# Mutating a minibinder against nitrite reductase

The target is nitrite reductase from Paenibacillaceae, possibly a single domain of it.

Target sequence: MESNTITSRIRIADLNEIDRRGARTVRIHNAEIAVFRLSDGSVRALENRCPHKGGRLSEGMICGSVVHCPLHDWKVDLSTGQVQEPDTGCVTTYPTEIDSESGAVYIVI

Starting binder sequence: DAALARYHDVIQDQAERAASPGSPRFKRALRFARMTARKLRRRMPGSRMARRFRRLYRRLDRLYRRYRQ

Structure prediction before any mutation:
């Protein structure tokens, strides 16, 4: 991994504070970010705004590797941020890290 | 078809795990059941999955209405 830009690790939650197939939100600078915990326990972080009409993805339904937007049921891939066909668009994704010892969840910006 | 069946089960599970029909978890399940039932009625009318989602929506809606009374 080439980390030659300015990055920071921001602690946003303890893992046990995010239910499986659930989400929480965090505001970092001027971005609202949805942090999802999948059924396998892994964590994904995406911009909390569906590209269609601005639906809050944190209020969506997680099914497998996608989240369904609550406004018009657009499906956004939680790993890539890509909207699933036949719809189009994408949302920003953010790398996440989990400290296995403490359970702390970080977003890398 | 298998993806829709899984999604149906996810919505149903969320409703069943909810503390009450008034909880955010249940309301989310009801919202997605209704939205998906309407979508399938438009795009796949008469299909098995359209009927399954309509039944799920109607059941959750009935539970919610009874809770509010």
């Amino acid at each position: 991994m080439e980390s030659n830009t300015i990055t920071s690790r921001i602690r946003i939650a303890d893992l046990n504070e995010i239910d499986r197939r659930g989400a929480r939100t965090v505001r970092i600078h001027n971005a609202e970010i949805a942090v999802f915990r999948l059924s396998d326990g892994s964590v994904r972080a995406l911009e909390n705004r569906c590209p269609h009409k601005g639906g809050r993805l944190s209020e969506g339904m997680i099914c497998g590797s996608v989240v369904h937007c609550p406004l018009h049921d657009w499906k956004v891939d939680l790993s890539t941020g890509q909207v699933q066909e036949p719809d189009t668009g994408c949302v920003t994704t953010y790398p996440t890290e989990i400290d296995s010892e403490s359970g702390a969840v970080y977003i890398v910006i | 078809d298998a993806a829709l069946a899984r999604y149906h089960d996810v919505i149903q599970d969320q409703a069943e795990r909810a503390a009450s029909p008034g909880s955010p978890r249940f309301k989310r399940a009801l919202r997605f059941a209704r939205m998906t039932a309407r979508k399938l009625r438009r795009r796949m009318p008469g299909s098995r999955m359209a009927r399954r989602f309509r039944r799920l929506y109607r059941r959750l809606d009935r539970l919610y209405r009874r809770y509010r009374q």

Every structure and outcome here is a computed prediction, with no experiment behind it.

## Phenylalanine for Tyr7, leucine for Phe32

How does the starting binder fare with phenylalanine in place of Tyr7 and leucine in place of Phe32?

It is predicted to do far worse. Tyr7, on helix 1, and Phe32, on helix 2, both originally rest against target Met61 and His68. The variant has no reliable bound structure, and either mutation could be responsible.

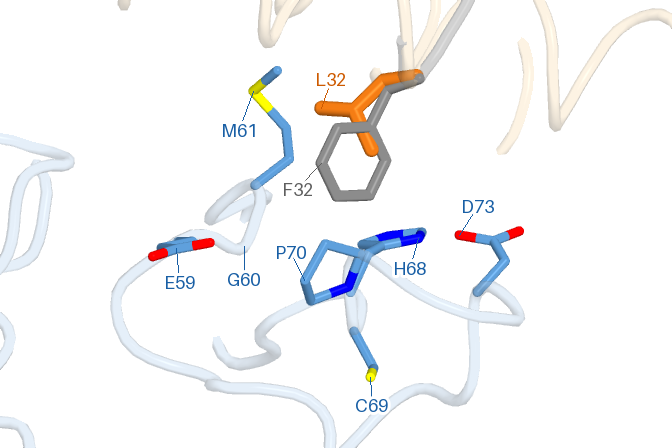
Leucine (orange) in place of binder Phe32 (gray), overlaid on the earlier pose, with target residues including Met61, His68 and Pro70 in blue. Here and below, any dashes link polar atoms that lie close in one sampled model; only those that persist from model to model count as bonds in the text.

## Phenylalanine for Tyr7

If I introduce only phenylalanine in place of Tyr7, does binding go down?

No, predicted binding rises sharply, and this variant becomes the current lead. The ring still meets target Met61, Cys63 and His68 but gives up hydrogen bonds to His68 and Asp73. Perhaps those bonds do not repay the cost of stripping water from the hydroxyl. This also implicates Leu32 in the previous result.

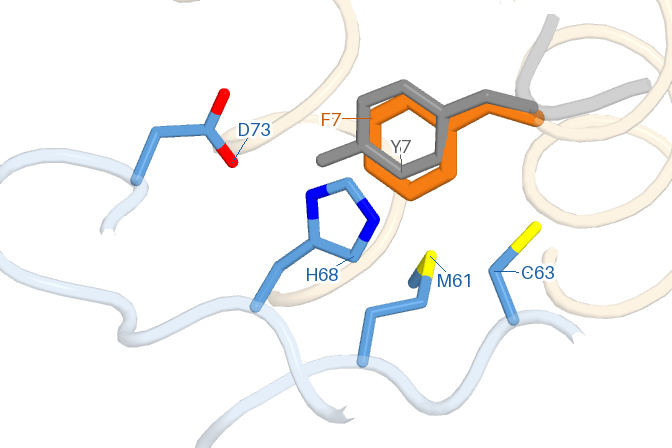
Phenylalanine in place of binder Tyr7, with target Met61, Cys63, His68 and Asp73.

## Leucine for Phe7

Does leucine in place of Phe7 weaken the interaction?

Yes, the modelled interaction weakens greatly. Leucine touches target His68 but loses Met61 and Cys63, suggesting that spanning this patch takes a broad ring.

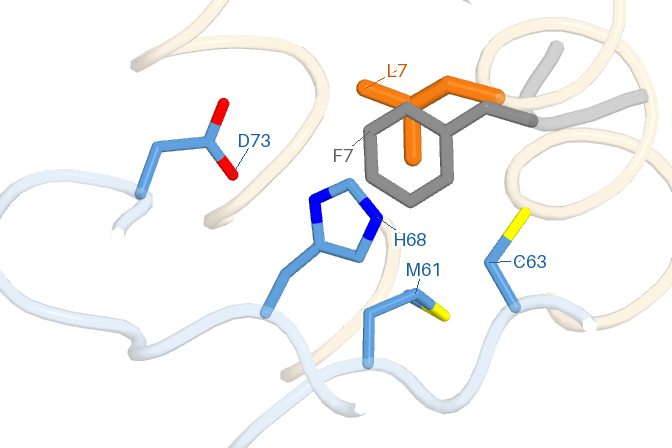
Leucine in place of binder Phe7, with target Met61, Cys63 and His68.

## Histidine for Phe32

How does histidine in place of Phe32 compare with the current lead?

It probably underperforms by a wide margin. Histidine retains target Gly60, Met61, His68 and Pro70 but loses Cys69, while binder Arg28 loses its bonds to target Glu59. A smaller, polar ring seems ill suited to this largely nonpolar site.

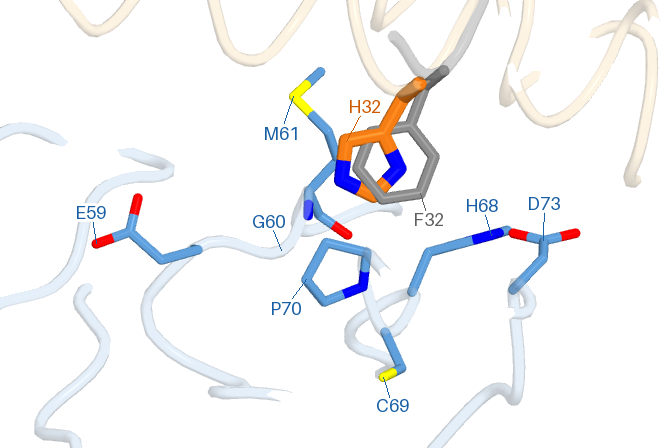
Histidine in place of binder Phe32, with target Met61, His68, Cys69 and Pro70.

## Tryptophan for Phe32

If I introduce tryptophan in place of Phe32, does binding go down?

Yes, predicted binding drops steeply, and no dependable complex emerges. The space phenylalanine fills among target Gly60, Met61 and His68 through Pro70 may be too tight for the larger ring system.

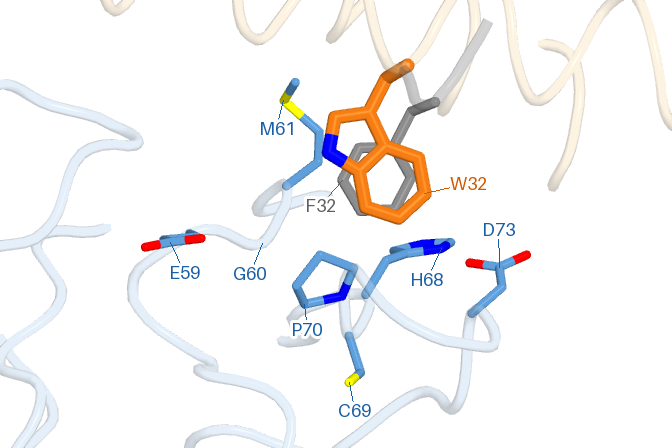
Tryptophan in place of binder Phe32, with target Gly60, Met61, His68 and Pro70.

## Asparagine for Phe7, arginine for Lys39

Do asparagine in place of Phe7 and arginine in place of Lys39 weaken the interaction?

Yes, it is predicted to be far weaker, with the binder's placement uncertain. Arginine could in principle preserve lysine's salt bridge to target Asp73, so losing the ring against target Met61, Cys63 and His68 is the likelier cause, though it is not isolated.

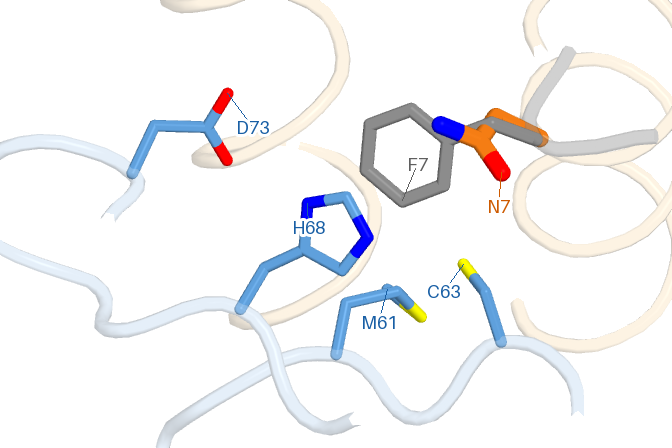
Asparagine in place of binder Phe7, with target Met61, Cys63 and His68.

## Tryptophan for Arg31, leucine for Met35

How do tryptophan in place of Arg31 and leucine in place of Met35 affect the binder?

It probably falls far behind the current lead and cannot be docked convincingly. In the lead, Arg31 lies against target Pro70 and hydrogen-bonds to its backbone, while Met35 meets target His72 and Asp73. A bulky ring or a branched chain may fit this loop poorly.

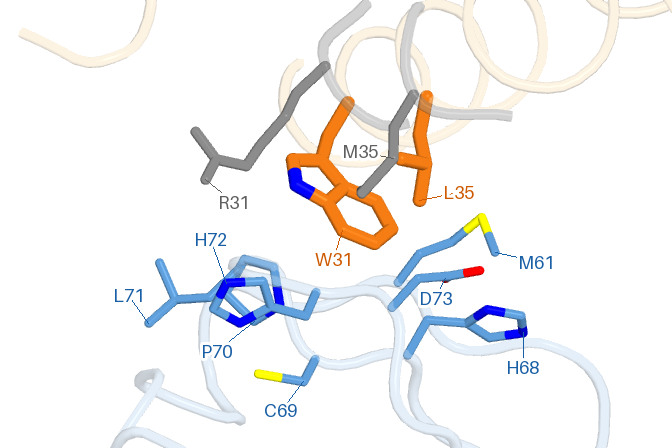
Tryptophan and leucine in place of binder Arg31 and Met35, with target Pro70, His72 and Asp73.

## Leucine for Ala29, isoleucine for Phe32, glycine for Lys39

With leucine in place of Ala29, isoleucine in place of Phe32 and glycine in place of Lys39, does binding go down?

Yes, expected binding falls heavily, leaving no trustworthy complex. Ala29 only grazes target Met61, but the other mutations remove the central ring and the salt bridge to target Asp73. Glycine may also loosen helix 2, and these effects cannot be separated.

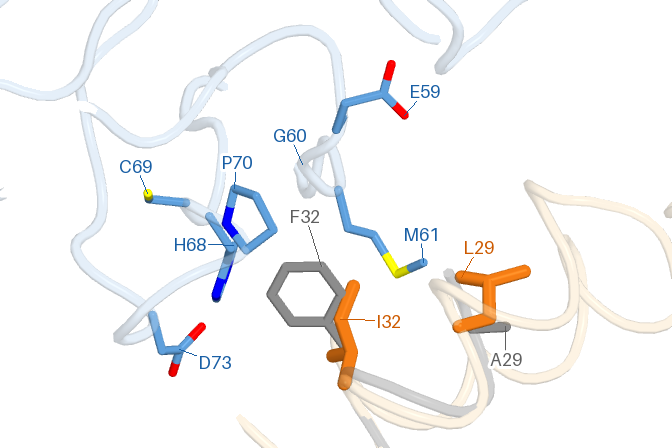
Isoleucine and leucine in place of binder Phe32 and Ala29, overlaid on the earlier pose, with target Met61 and Pro70.

## Lysine for Arg6, leucine for Ile11, glycine for Phe32

Do lysine in place of Arg6, leucine in place of Ile11 and glycine in place of Phe32 weaken the interaction?

Yes, the computed interaction is much weaker and has no settled geometry. The first two mutations are conservative, at positions touching target Cys63 and Met61 respectively. Glycine deletes the entire ring, making it the main suspect.

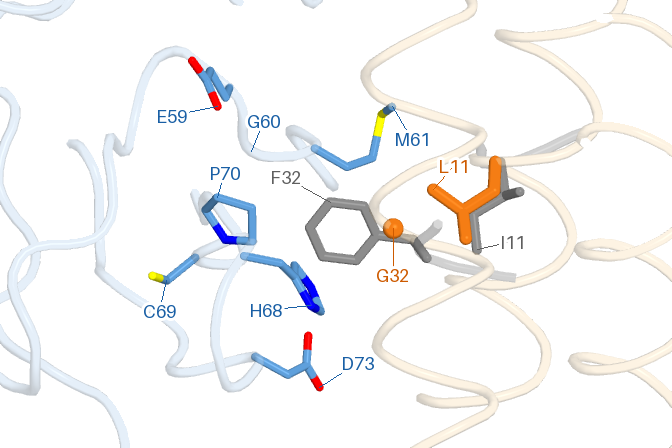
Glycine and leucine in place of binder Phe32 and Ile11, with target Met61, His68 and Pro70.

## Leucine for Ile11, lysine for Met44, leucine for Arg68

How does the binder fare with leucine in place of Ile11, lysine in place of Met44 and leucine in place of Arg68?

It probably matches the current lead, which is retained. Leu11 touches target Met61 as isoleucine does, so either nonpolar chain seems adequate. Binder positions 44, in a loop, and 68, on helix 3, make no lasting target contact before or after.

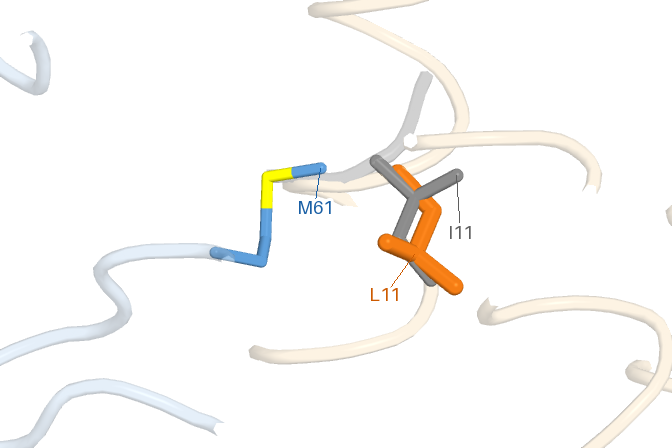
Leucine in place of binder Ile11, with target Met61.

## Threonine for Val10, tryptophan for Arg25, glutamate for Arg28

If I put threonine in place of Val10, tryptophan in place of Arg25 and glutamate in place of Arg28, does binding go down?

Yes, predicted binding plunges, with no clear docking arrangement. In the lead, Val10 touches target Met61 and Cys63, while Arg25 and Arg28 form salt bridges with target Asp19 and Glu59. Losing those pairs and bringing an acid near Glu59 plausibly hurts, as might threonine's polarity.

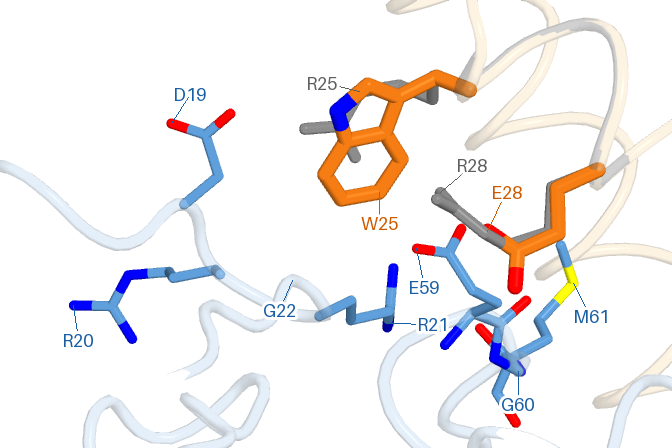
Glutamate and tryptophan in place of binder Arg28 and Arg25, overlaid on the earlier pose, with target Asp19 and Glu59.

## Asparagine for Asp1, glutamate for Arg6, lysine for Gln12

Do asparagine in place of Asp1, glutamate in place of Arg6 and lysine in place of Gln12 weaken the interaction?

No, the modelled interaction tightens, and all three enter the current lead. The contacts do not explain why. Binder position 6 still touches target Cys63, positions 1 and 12 make no steady contact, and binder Asp13 even loses its salt bridge to target Arg21.

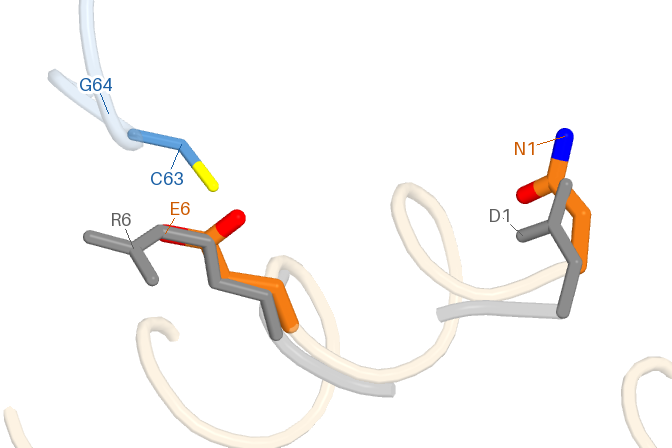
Glutamate and asparagine in place of binder Arg6 and Asp1, with target Cys63 and Gly64.

## Methionine for Val10, leucine for Phe32

How do methionine in place of Val10 and leucine in place of Phe32 compare with the current lead?

The variant probably does far worse, and its placement is unresolved. Methionine might crowd valine's spot against target Arg21, Met61 and Cys63, but Leu32 is already implicated and could account for the loss alone.

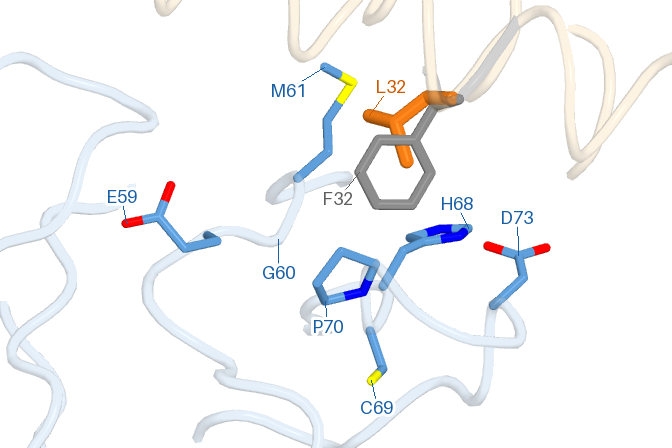
Leucine in place of binder Phe32, overlaid on the earlier pose, with target Met61, His68 and Pro70.

## Glutamate for Gln14, methionine for Thr36

If I introduce glutamate in place of Gln14 and methionine in place of Thr36, does binding go down?

No, predicted binding goes up, and both join the current lead. Glu14 keeps the contact with target Met61 and adds packing and a salt bridge with target Arg21, which also pairs with binder Asp13 again. Met36 rests against target Asp73, which threonine hardly reaches. Either charge pairing or fuller packing could supply the gain.

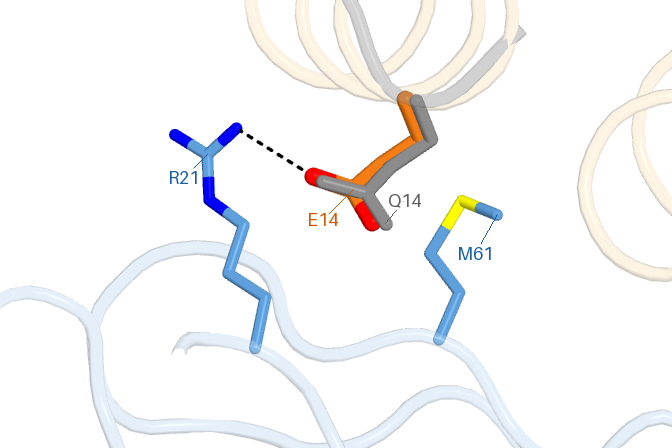
Glutamate in place of binder Gln14, with target Arg21 and Met61.

## Aspartate for Glu14

Does aspartate in place of Glu14 weaken the interaction?

No, the predicted interaction is essentially unaffected, and Glu14 stays. The shorter acid stops packing against target Arg21 and Met61 but keeps the Arg21 salt bridge, suggesting that charge matters more than length here.

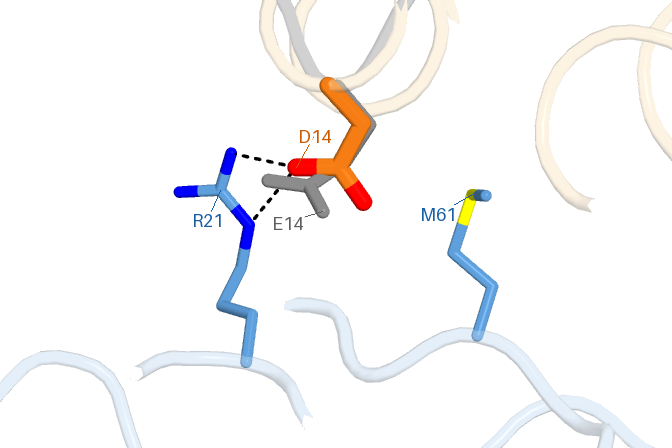
Aspartate in place of binder Glu14, with target Arg21 and Met61.

## Arginine for Glu6, tyrosine for Glu14

How do arginine in place of Glu6 and tyrosine in place of Glu14 affect the binder?

It probably underperforms the current lead. Tyr14 still touches target Met61 but trades the salt bridge with target Arg21 for a hydrogen bond to its backbone. Arg6 maintains contact with target Cys63. Both mutations make helix 1 less negative, and either may contribute.

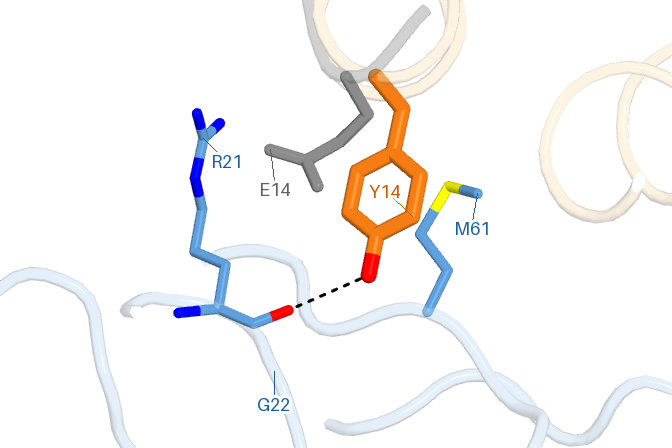
Tyrosine in place of binder Glu14, with target Arg21, Gly22 and Met61.

## Serine for Glu14, valine for Arg28 and Phe32

With serine in place of Glu14 and valine in place of both Arg28 and Phe32, does binding go down?

Yes, computed binding drops greatly, and the binder shifts. Ser14 loses target Arg21, Val28 touches target Pro70 as well as Met61, and Val32 keeps only Met61. The smaller side chains probably fail to anchor the original arrangement.

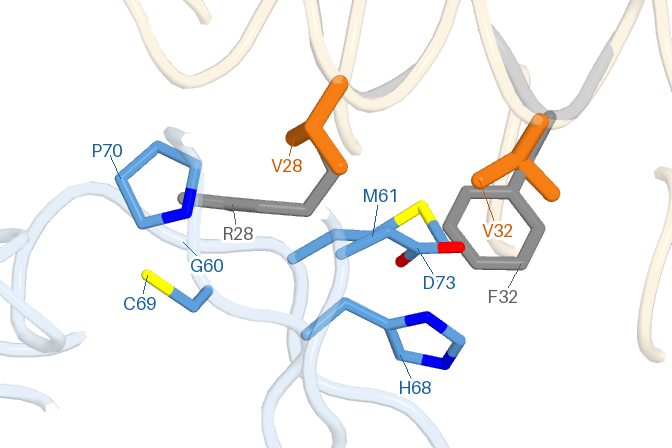
Valine in place of binder Phe32 and Arg28, with the old binder overlaid on the new pose beside target Met61 and Pro70.

## Arginine for Met35

Does arginine in place of Met35 weaken the interaction?

Yes, it is predicted to weaken severely. Arginine leaves target His72 and Asp73, instead touching Leu71 and hydrogen-bonding to the Pro70 and Leu71 backbone. Binder Met36 also loses target Asp73. The new bonds apparently cannot replace the lost packing.

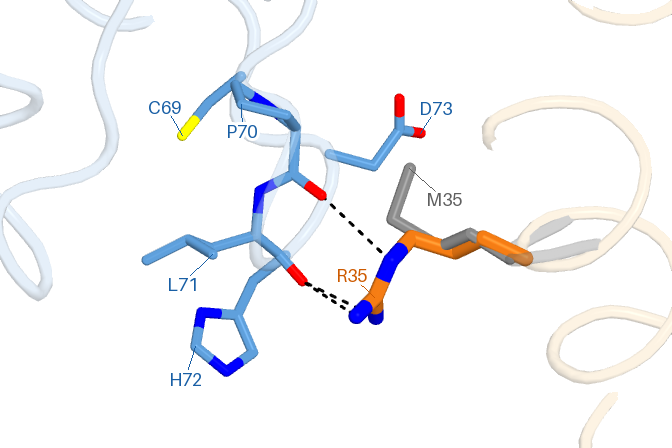
Arginine in place of binder Met35, with target Pro70, Leu71, His72 and Asp73.

## What this target wants from a binder

The best design carries Asn1, Glu6, Phe7, Lys12, Glu14 and Met36. It has a confidently modelled interface and is predicted to be far better than the start.

Final binder sequence: NAALAEFHDVIKDEAERAASPGSPRFKRALRFARMMARKLRRRMPGSRMARRFRRLYRRLDRLYRRYRQ

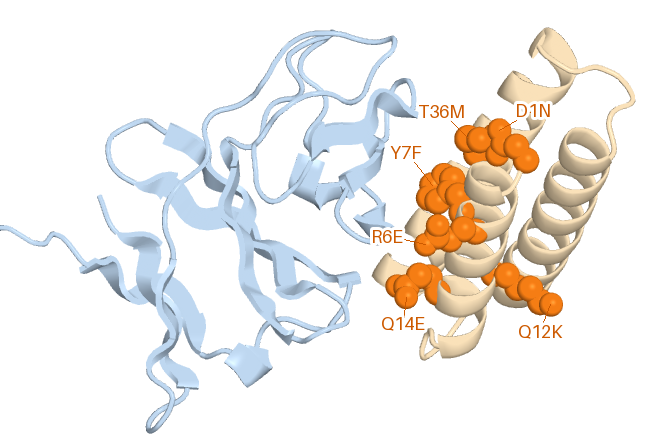
The final complex, with the target pale blue, the binder pale orange and side chains that differ from the start as orange spheres.

The predictions favor phenylalanines at binder positions 7 and 32, both against target Met61 and His68. At 7, tyrosine and leucine each do far worse. At 32, every variant with a replacement does far worse, whether it is smaller, larger or more polar. Around this core, the favored designs keep nonpolar chains at 10 and 11 against target Met61, and methionine at 35 against target His72 and Asp73.

At the rim, the predictions favor complementary charges: an acid of either length at binder position 14 for target Arg21, and basic residues at 25, 28, 31 and 39 for the surface bearing target Asp19, Glu59 and Asp73. That advice, like the case for binder Glu6 and Met36, rests mostly on combined mutations and is less certain. Above all, the predictions argue against resizing the two rings or trading close packing for extra hydrogen bonds.